Side-chain replacements in a nanobody modelled against a mannose-type phosphotransferase IIA component

The starting design is a nanobody (VHH) that sits against a mostly helical face of the mannose-type phosphotransferase system IIA component from Negativicutes. All structures and binding changes described here are computed predictions, not experimental observations.

Target sequence: MIGIVITGHGQFATGLSSAVEMIAGKSINVAAVDFGLECSTDELSRQLKQAVNSFENCDKVLFLTDLLGGSPFRCSVLAGSEIAESKVIAGTNLAMALEVVLSRECDNLEQLMEMAITAGKNGVQSYAYVGKCKKHTSTGI

Starting design: QVQLVESGGGLVQVGGSLRLSCVVSGSISDYNITGWYRQAPGKRREMVADIGILGDLYYAGSVKGRFTISRDNAKKTSYLQMNNVKPEDTGVYYCRLRSKDSYWGQGTQVTVSS

The predicted pose of the binder on its target:
């Protein structure tokens, strides 16, 4: 089974996890680890290892982190180095986290990471206005 | 109560084509993943194709370029178009829907003969 660790600055992890639980329901082997203002990187690393060790029947772990190169990302890479099969993603948003939690039954970590990155990127969109004013075209008269 | 019913399985020759259908009945959350898994004898069930929560299409490497997943939301039906089939495509094909709960069809047998 694939365990999911969400980690990031402040309440990024617990905040994101609360939205995931609202939409996808509660799930086992999903952990949220916040990197709070008074949390050292050593304490973050300890909490990440503790989260991984709490998982039941997981031989694979996917870490979802906020900023690329930040302490949550770097500490997750280190924690993952002690696991036979792990991946770390930065730039996590709600679409990514939802896709991961709903799709992890595929039990293929490489596939799940591809799905996560695709959903994360495609979940970032802006409004594209394609409207017309009454002065613009003959069909708009 | 959500129920999934697959159809379209059967015998197909190597290089041939087959189309599987999955009809969903019952109430479905707006946020779901719909897809197809398969299981060969003595092997674990593996993902074949999925439609993600935003409509993105995903394929296992072994079927990419040969299989196409699609969905008709009005008919509550998903489809797996299997083209250029190979012996390793033989197995029981299950449709799956995942929301807060995971739902599976009963499976439909696909057998690829040479």
């Amino acid at each position: 089974m694939i365990g999911i660790v969400i980690t990031g600055h402040g309440q990024f992890a617990t905040g994101l996890s609360s939205a995931v639980e609202m939409i996808a329901g509660k799930s086992i082997n999903v952990a949220a680890v916040d990197f709070g203002l008074e949390c050292s990187t050593d304490e973050l690393s300890r909490q990440l290892k503790q989260a991984v060790n709490s998982f039941e029947n997981c031989d694979k772990v996917l870490f979802l982190t906020d900023l690329l190169g930040g302490s949550p990302f770097r500490c997750s890479v280190l924690a993952g180095s002690e696991i036979a099969e792990s991946k770390v993603i930065a730039g996590t948003n709600l679409a990514m986290a939802l896709e991961v939690v709903l799709s992890r039954e595929c039990d293929n970590l490489e596939q799940l990471m591809e799905m996560a990155i695709t959903a994360g990127k495609n979940g970032v969109q802006s409004y594209a206005y394609v409207g017309k004013c009454k002065k613009h075209t003959s069909t708009g008269i | 109560q959500v129920q999934l019913v697959e159809s379209g399985g059967g015998l197909v020759q190597v290089g041939g084509s087959l189309r599987l259908s999955c009809v969903v009945s019952g109430s479905i959350s707006d946020y779901n993943i719909t897809g197809w898994y398969r299981q060969a004898p003595g092997k674990r069930r593996e993902m074949v194709a999925d439609i993600g929560i935003l409509g993105d299409l995903y394929y296992a490497g072994s079927v990419k370029g040969r299989f196409t997943i699609s969905r008709d939301n009005a008919k509550k039906t998903s489809y797996l178009q299997m083209n250029n089939v190979k012996p390793e495509d033989t197995g029981v094909y299950y449709c799956r829907l995942r929301s807060k709960d995971s739902y599976w069809g009963q499976g439909t047998q696909v057998t690829v003969s040479s």

Numbering is sequential along each chain and follows no antibody scheme. The binder's CDR2 lies against target L98, E99, M115, T118 and N122. CDR1 touches target I23, E99, L102 and S103, while CDR3 reaches target I23 to G25, L102 and E105. In the framework, Y37 and M47 meet target C106, and R44 forms a salt bridge with target D107. Each trial alters the working design, the best one so far.

Trial 1. Y to L at position 58 in CDR2 is predicted to diminish binding sharply. The tyrosine lies against target E99, M115 and T118, hydrogen-bonding to E99 and the M115 backbone. The leucine variant cannot be placed reliably, which suggests that the ring's reach or its hydroxyl matters. Y58 stays.

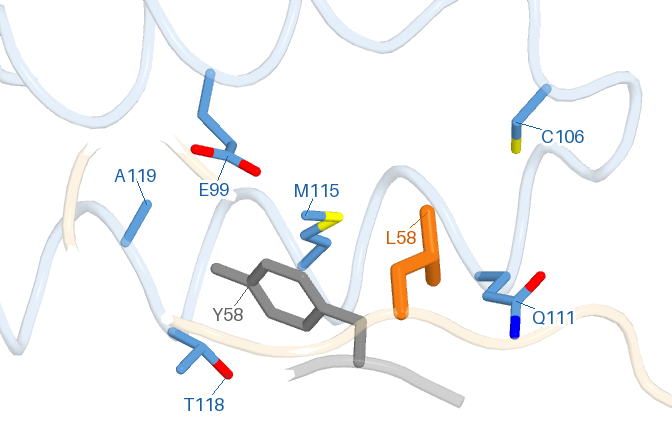
Y to L at binder position 58 near target E99, M115 and T118, with the old side chain gray, the new one orange and target residues blue. Each close-up shows one of several predicted models, with close polar atoms joined by dashes; only those that persist from model to model count as bonds in the text.

Trial 2. S to K at position 102 in CDR3 is predicted to diminish binding. Lysine trades serine's hydrogen bond to target E105 for a salt bridge, but brings its positive charge close to target R104. Binder R98 gains bonds to target E99 and S103, while binder I33 loses its packing. Repulsion and lost packing may outweigh the gains, and serine is retained.

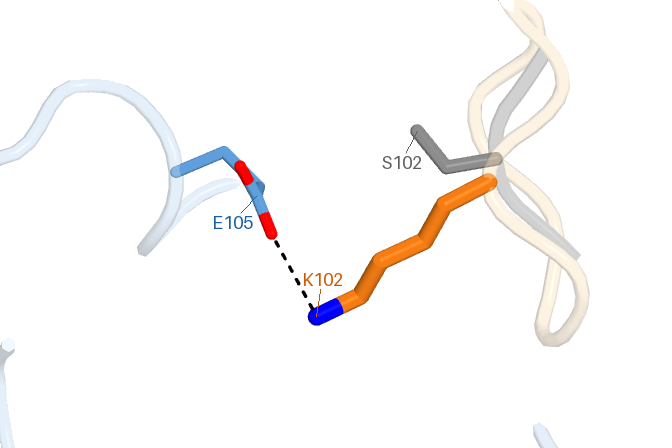
S to K at binder position 102, with target E105.

Trial 3. With I to L at position 53 in CDR2, predicted binding is essentially unchanged. Leucine keeps the packing against target L98 and the backbone hydrogen bond to target E99, and also reaches target L102. Binder I33 and Y58 lose contact with target E99, perhaps offsetting that gain. The replacement is not adopted.

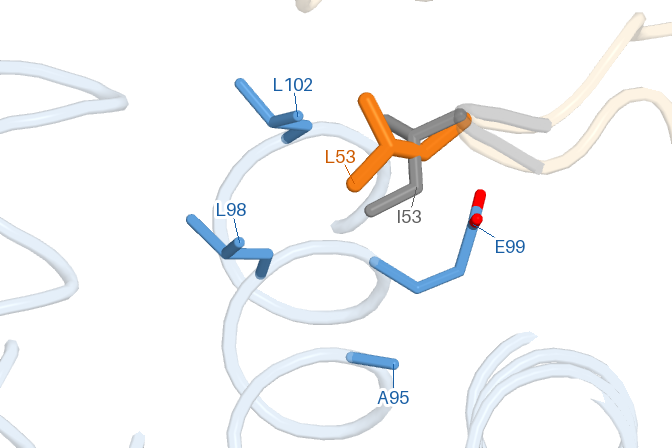
I to L at binder position 53, with target L98, E99 and L102.

Trial 4. D to E at position 50 in CDR2 is predicted to boost binding. Aspartate only grazes target M115, whereas the longer glutamate reaches target S103 and hydrogen-bonds to it. Binder M47 now meets target M115, and binder I53 shifts from target L98 to E99 and L102. These gains seem to outweigh the like charge of nearby target E99 and the loss of its hydrogen bond with binder Y58. E50 enters the working design.

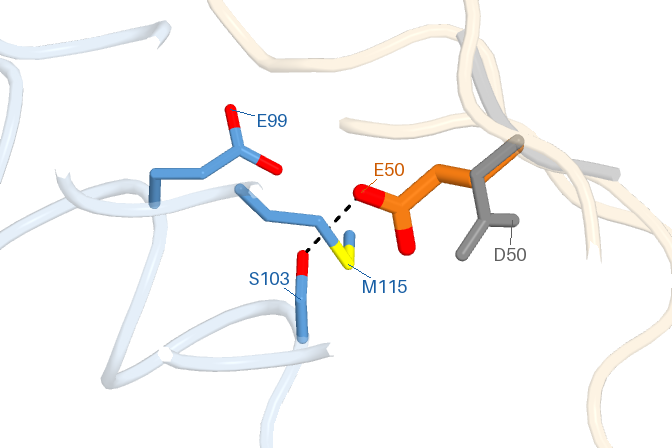
D to E at binder position 50, with target E99, S103 and M115.

Trial 5. Binding is predicted to diminish with I to L at position 33 in CDR1. Both side chains touch target L102 and S103, but the new packing of binder M47 and I53 reverts. Binder Y58 regains its bond to target E99, and binder D56 again approaches that like charge. Isoleucine's branching may seat its neighbours better, and it is kept.

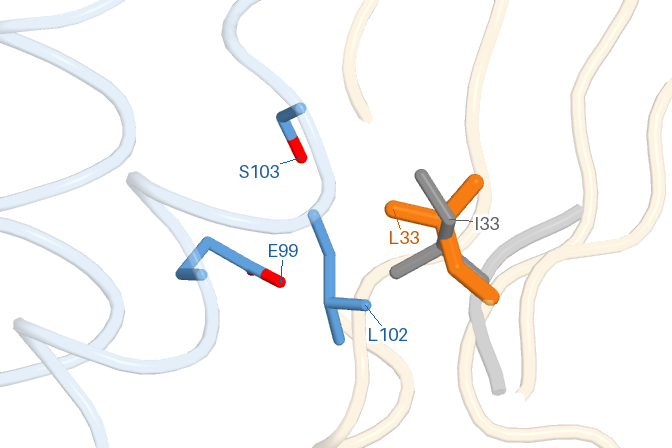
I to L at binder position 33, with target L102 and S103.

Trial 6. G to L at position 52 in CDR2 is predicted to boost binding. Glycine, having no side chain, hardly reaches target E99. Leucine fits against target E99, M115 and T118, probably filling vacant space with nonpolar surface. Binder L54 gains contact with target A95, and binder Y58 leaves target T118 to touch Q111 and hydrogen-bond to E114. L52 is carried forward.

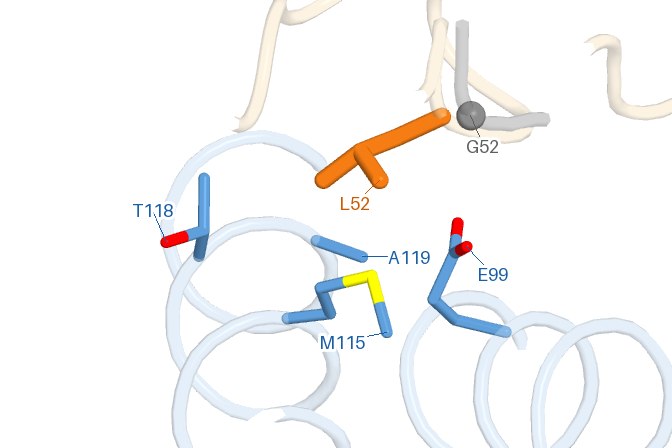
G to L at binder position 52, with target E99, M115 and T118.

Trial 7. N to Y at position 32 in CDR1 has no appreciable effect on predicted binding. Neither side chain makes lasting contact with the target, so the ring apparently has nothing to engage. Asparagine stays.

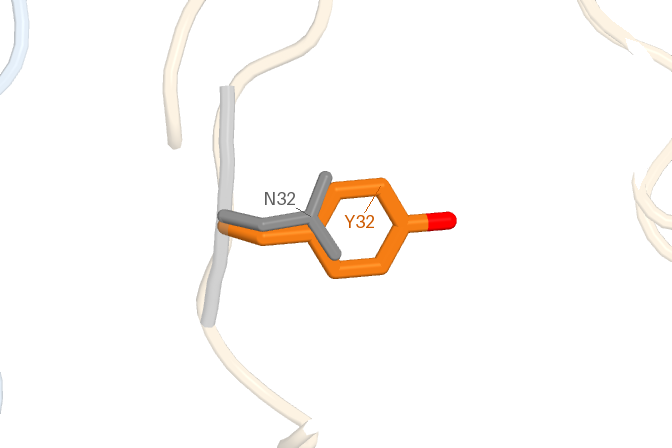
N to Y at binder position 32, with no target residue close enough to draw.

Trial 8. L to I at position 52 leaves predicted binding about level. Isoleucine covers the same target E99, M115 and T118 and adds A119. The site seems to accept either branching pattern at this size, and the working design keeps leucine.

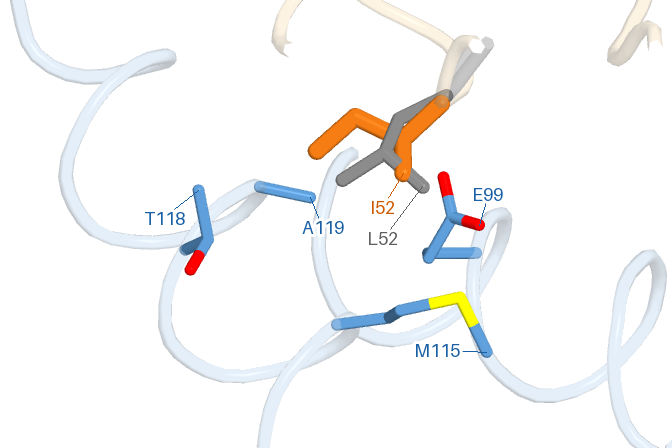
L to I at binder position 52, with target E99, M115, T118 and A119.

Trial 9. D to N at position 56 in CDR2 is predicted to diminish binding greatly. Aspartate rests against target T118 and N122 and hydrogen-bonds to the latter. With asparagine, the binder's position becomes uncertain. The charged carboxylate may be the better acceptor, though the contacts do not explain so large an effect. D56 remains.

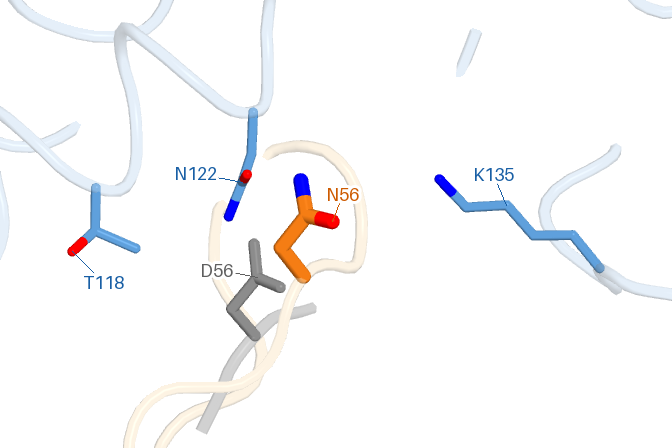
D to N at binder position 56, with target T118, N122 and K135.

Trial 10. For R to N at position 98 in CDR3, the prediction is a boost in binding. Arginine only leans on target L102, while asparagine keeps that contact and adds a hydrogen bond to the L102 backbone. A short, neutral amide may suit this spot better than a long side chain with an unpaired charge. Binder I33 and I53 shed some packing, and binder S102 loses its bond to target E105. N98 joins the working design.

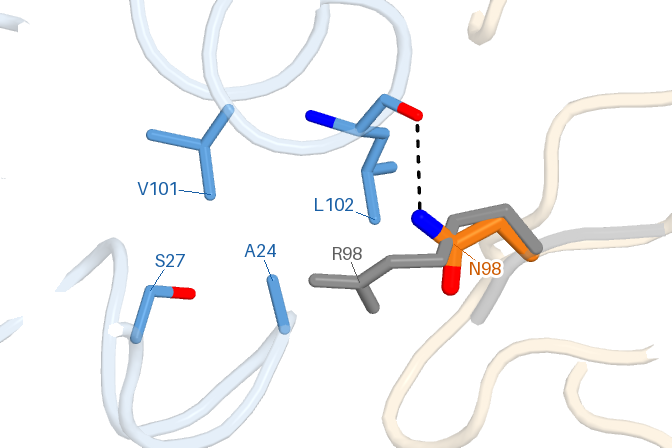
R to N at binder position 98, with target V101 and L102.

Trial 11. I to V at position 53 makes little difference to predicted binding. Valine preserves the packing and backbone bond with target E99 and also touches target L102. Binder R96 loses its backbone bond to that leucine and binder N98 its packing there, so the changes may cancel. Isoleucine is retained.

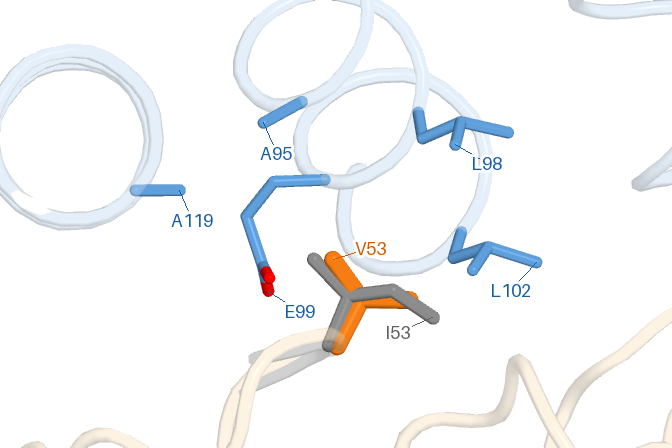
I to V at binder position 53, with target E99 and L102.

Trial 12. L to E at position 54 in CDR2 is predicted to diminish binding severely. Leucine sits against target A95, and the glutamate variant yields no dependable arrangement of the complex. Burying a charge against alanine's methyl group is probably costly, and L54 stays.

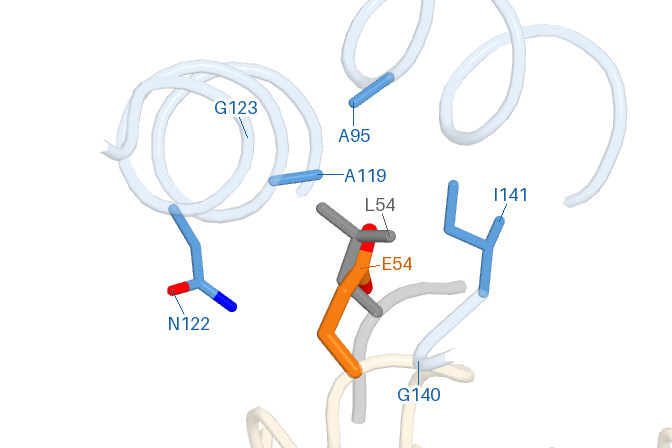
L to E at binder position 54, laid onto the working design's pose, with target A95, A119 and N122.

Trial 13. N to Y at position 32, now alongside binder N98, leaves predicted binding much as it is. Both side chains again lack stable contact with the target. Binder W104 picks up packing against target E105 without evident benefit, and the replacement is dropped.

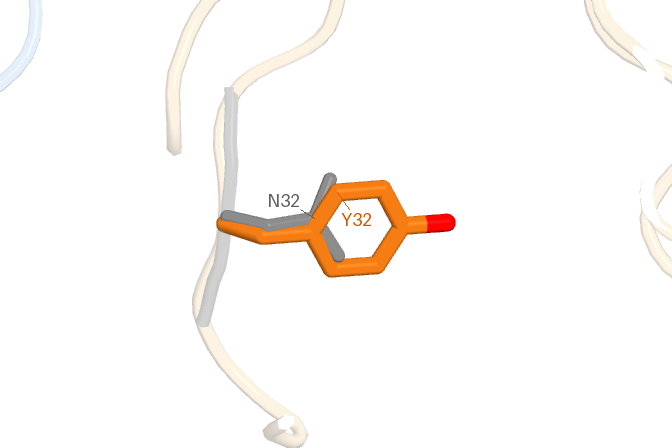
N to Y at binder position 32, where no target residue lies near enough to be shown.

Trial 14. L to F at position 52 is predicted to diminish binding markedly. Phenylalanine touches target E99, M115, T118 and A119, just as isoleucine does. However, binder E50, I53 and L54 lose their packing against target M115, E99 and A95, respectively, while binder M47 gains target Q111. The rigid ring probably overfills the space and pushes CDR2 outward. Leucine is kept.

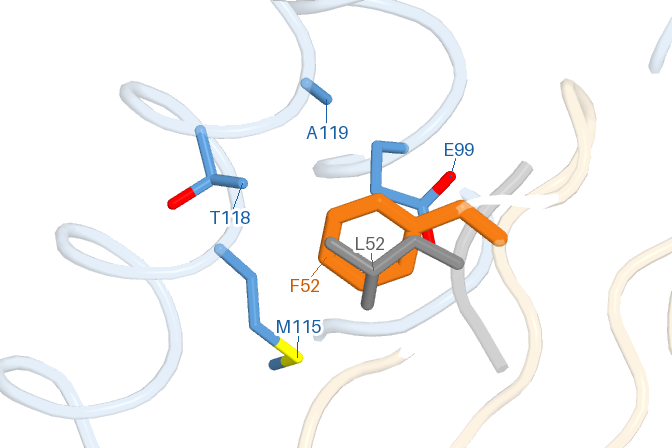
L to F at binder position 52, with target E99, M115, T118 and A119.

Trial 15. Predicted binding holds steady with Y to R at position 31 in CDR1. Arginine gives up tyrosine's contact with target I23, while binder I53 regains target L102. The I23 contact may contribute little, and the working design is unaltered.

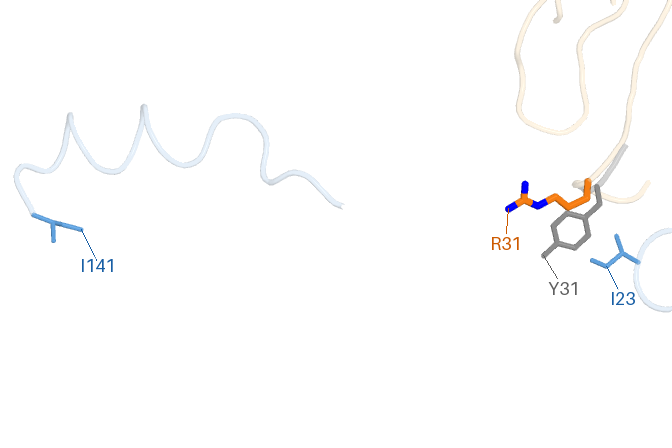
Y to R at binder position 31, with target I23 and I141.

Trial 16. D to N at position 30 in CDR1 is predicted to be roughly neutral for binding. Neither residue engages the target persistently, which may be why removing the charge matters so little here. Aspartate stays.

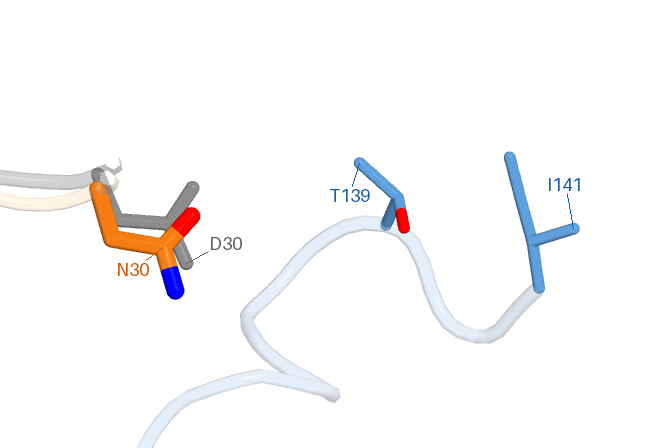
D to N at binder position 30, with target T139 and I141.

Trial 17. Y to L at position 31 scarcely changes predicted binding. Leucine takes over tyrosine's contact with target I23. Together with the arginine result, this suggests a tolerant position, and tyrosine is retained.

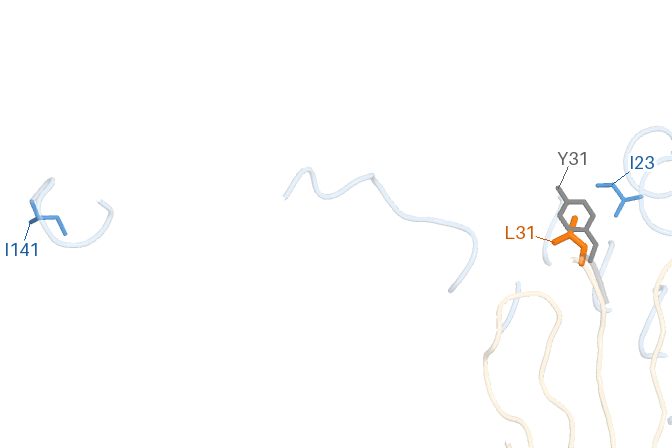
Y to L at binder position 31, with target I23 and I141.

The best design overall combines D to E at position 50, G to L at position 52 and R to N at position 98. Its interface is modelled with confidence, and it is predicted to bind far better than the starting design.

Final design: QVQLVESGGGLVQVGGSLRLSCVVSGSISDYNITGWYRQAPGKRREMVAEILILGDLYYAGSVKGRFTISRDNAKKTSYLQMNNVKPEDTGVYYCRLNSKDSYWGQGTQVTVSS

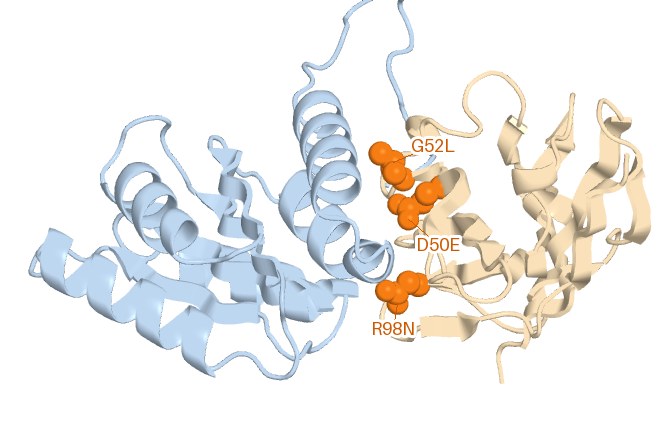
The final complex, with the target pale blue, the binder pale orange and the side chains that differ from the start as orange spheres.

Against this target, the predictions favor a closely fitted CDR2. They call for leucine or isoleucine at binder position 52 against target E99, M115 and T118, and for glutamate at 50, long enough to reach target S103. They also support keeping binder L54 against target A95, D56 at target N122, and Y58 beside target E114 and M115. Around target L102, they prefer isoleucine at binder position 33 and a short amide at 98 that bonds to the backbone. Binder position 53 accepts isoleucine, leucine or valine, and positions 30 to 32 tolerate every replacement tried.

The predictions argue most strongly against phenylalanine at binder position 52, an acid at 54, asparagine at 56 and leucine at 58. Less strongly, they disfavor leucine at 33 and lysine at 102, where the salt bridge comes with a positive charge near target R104.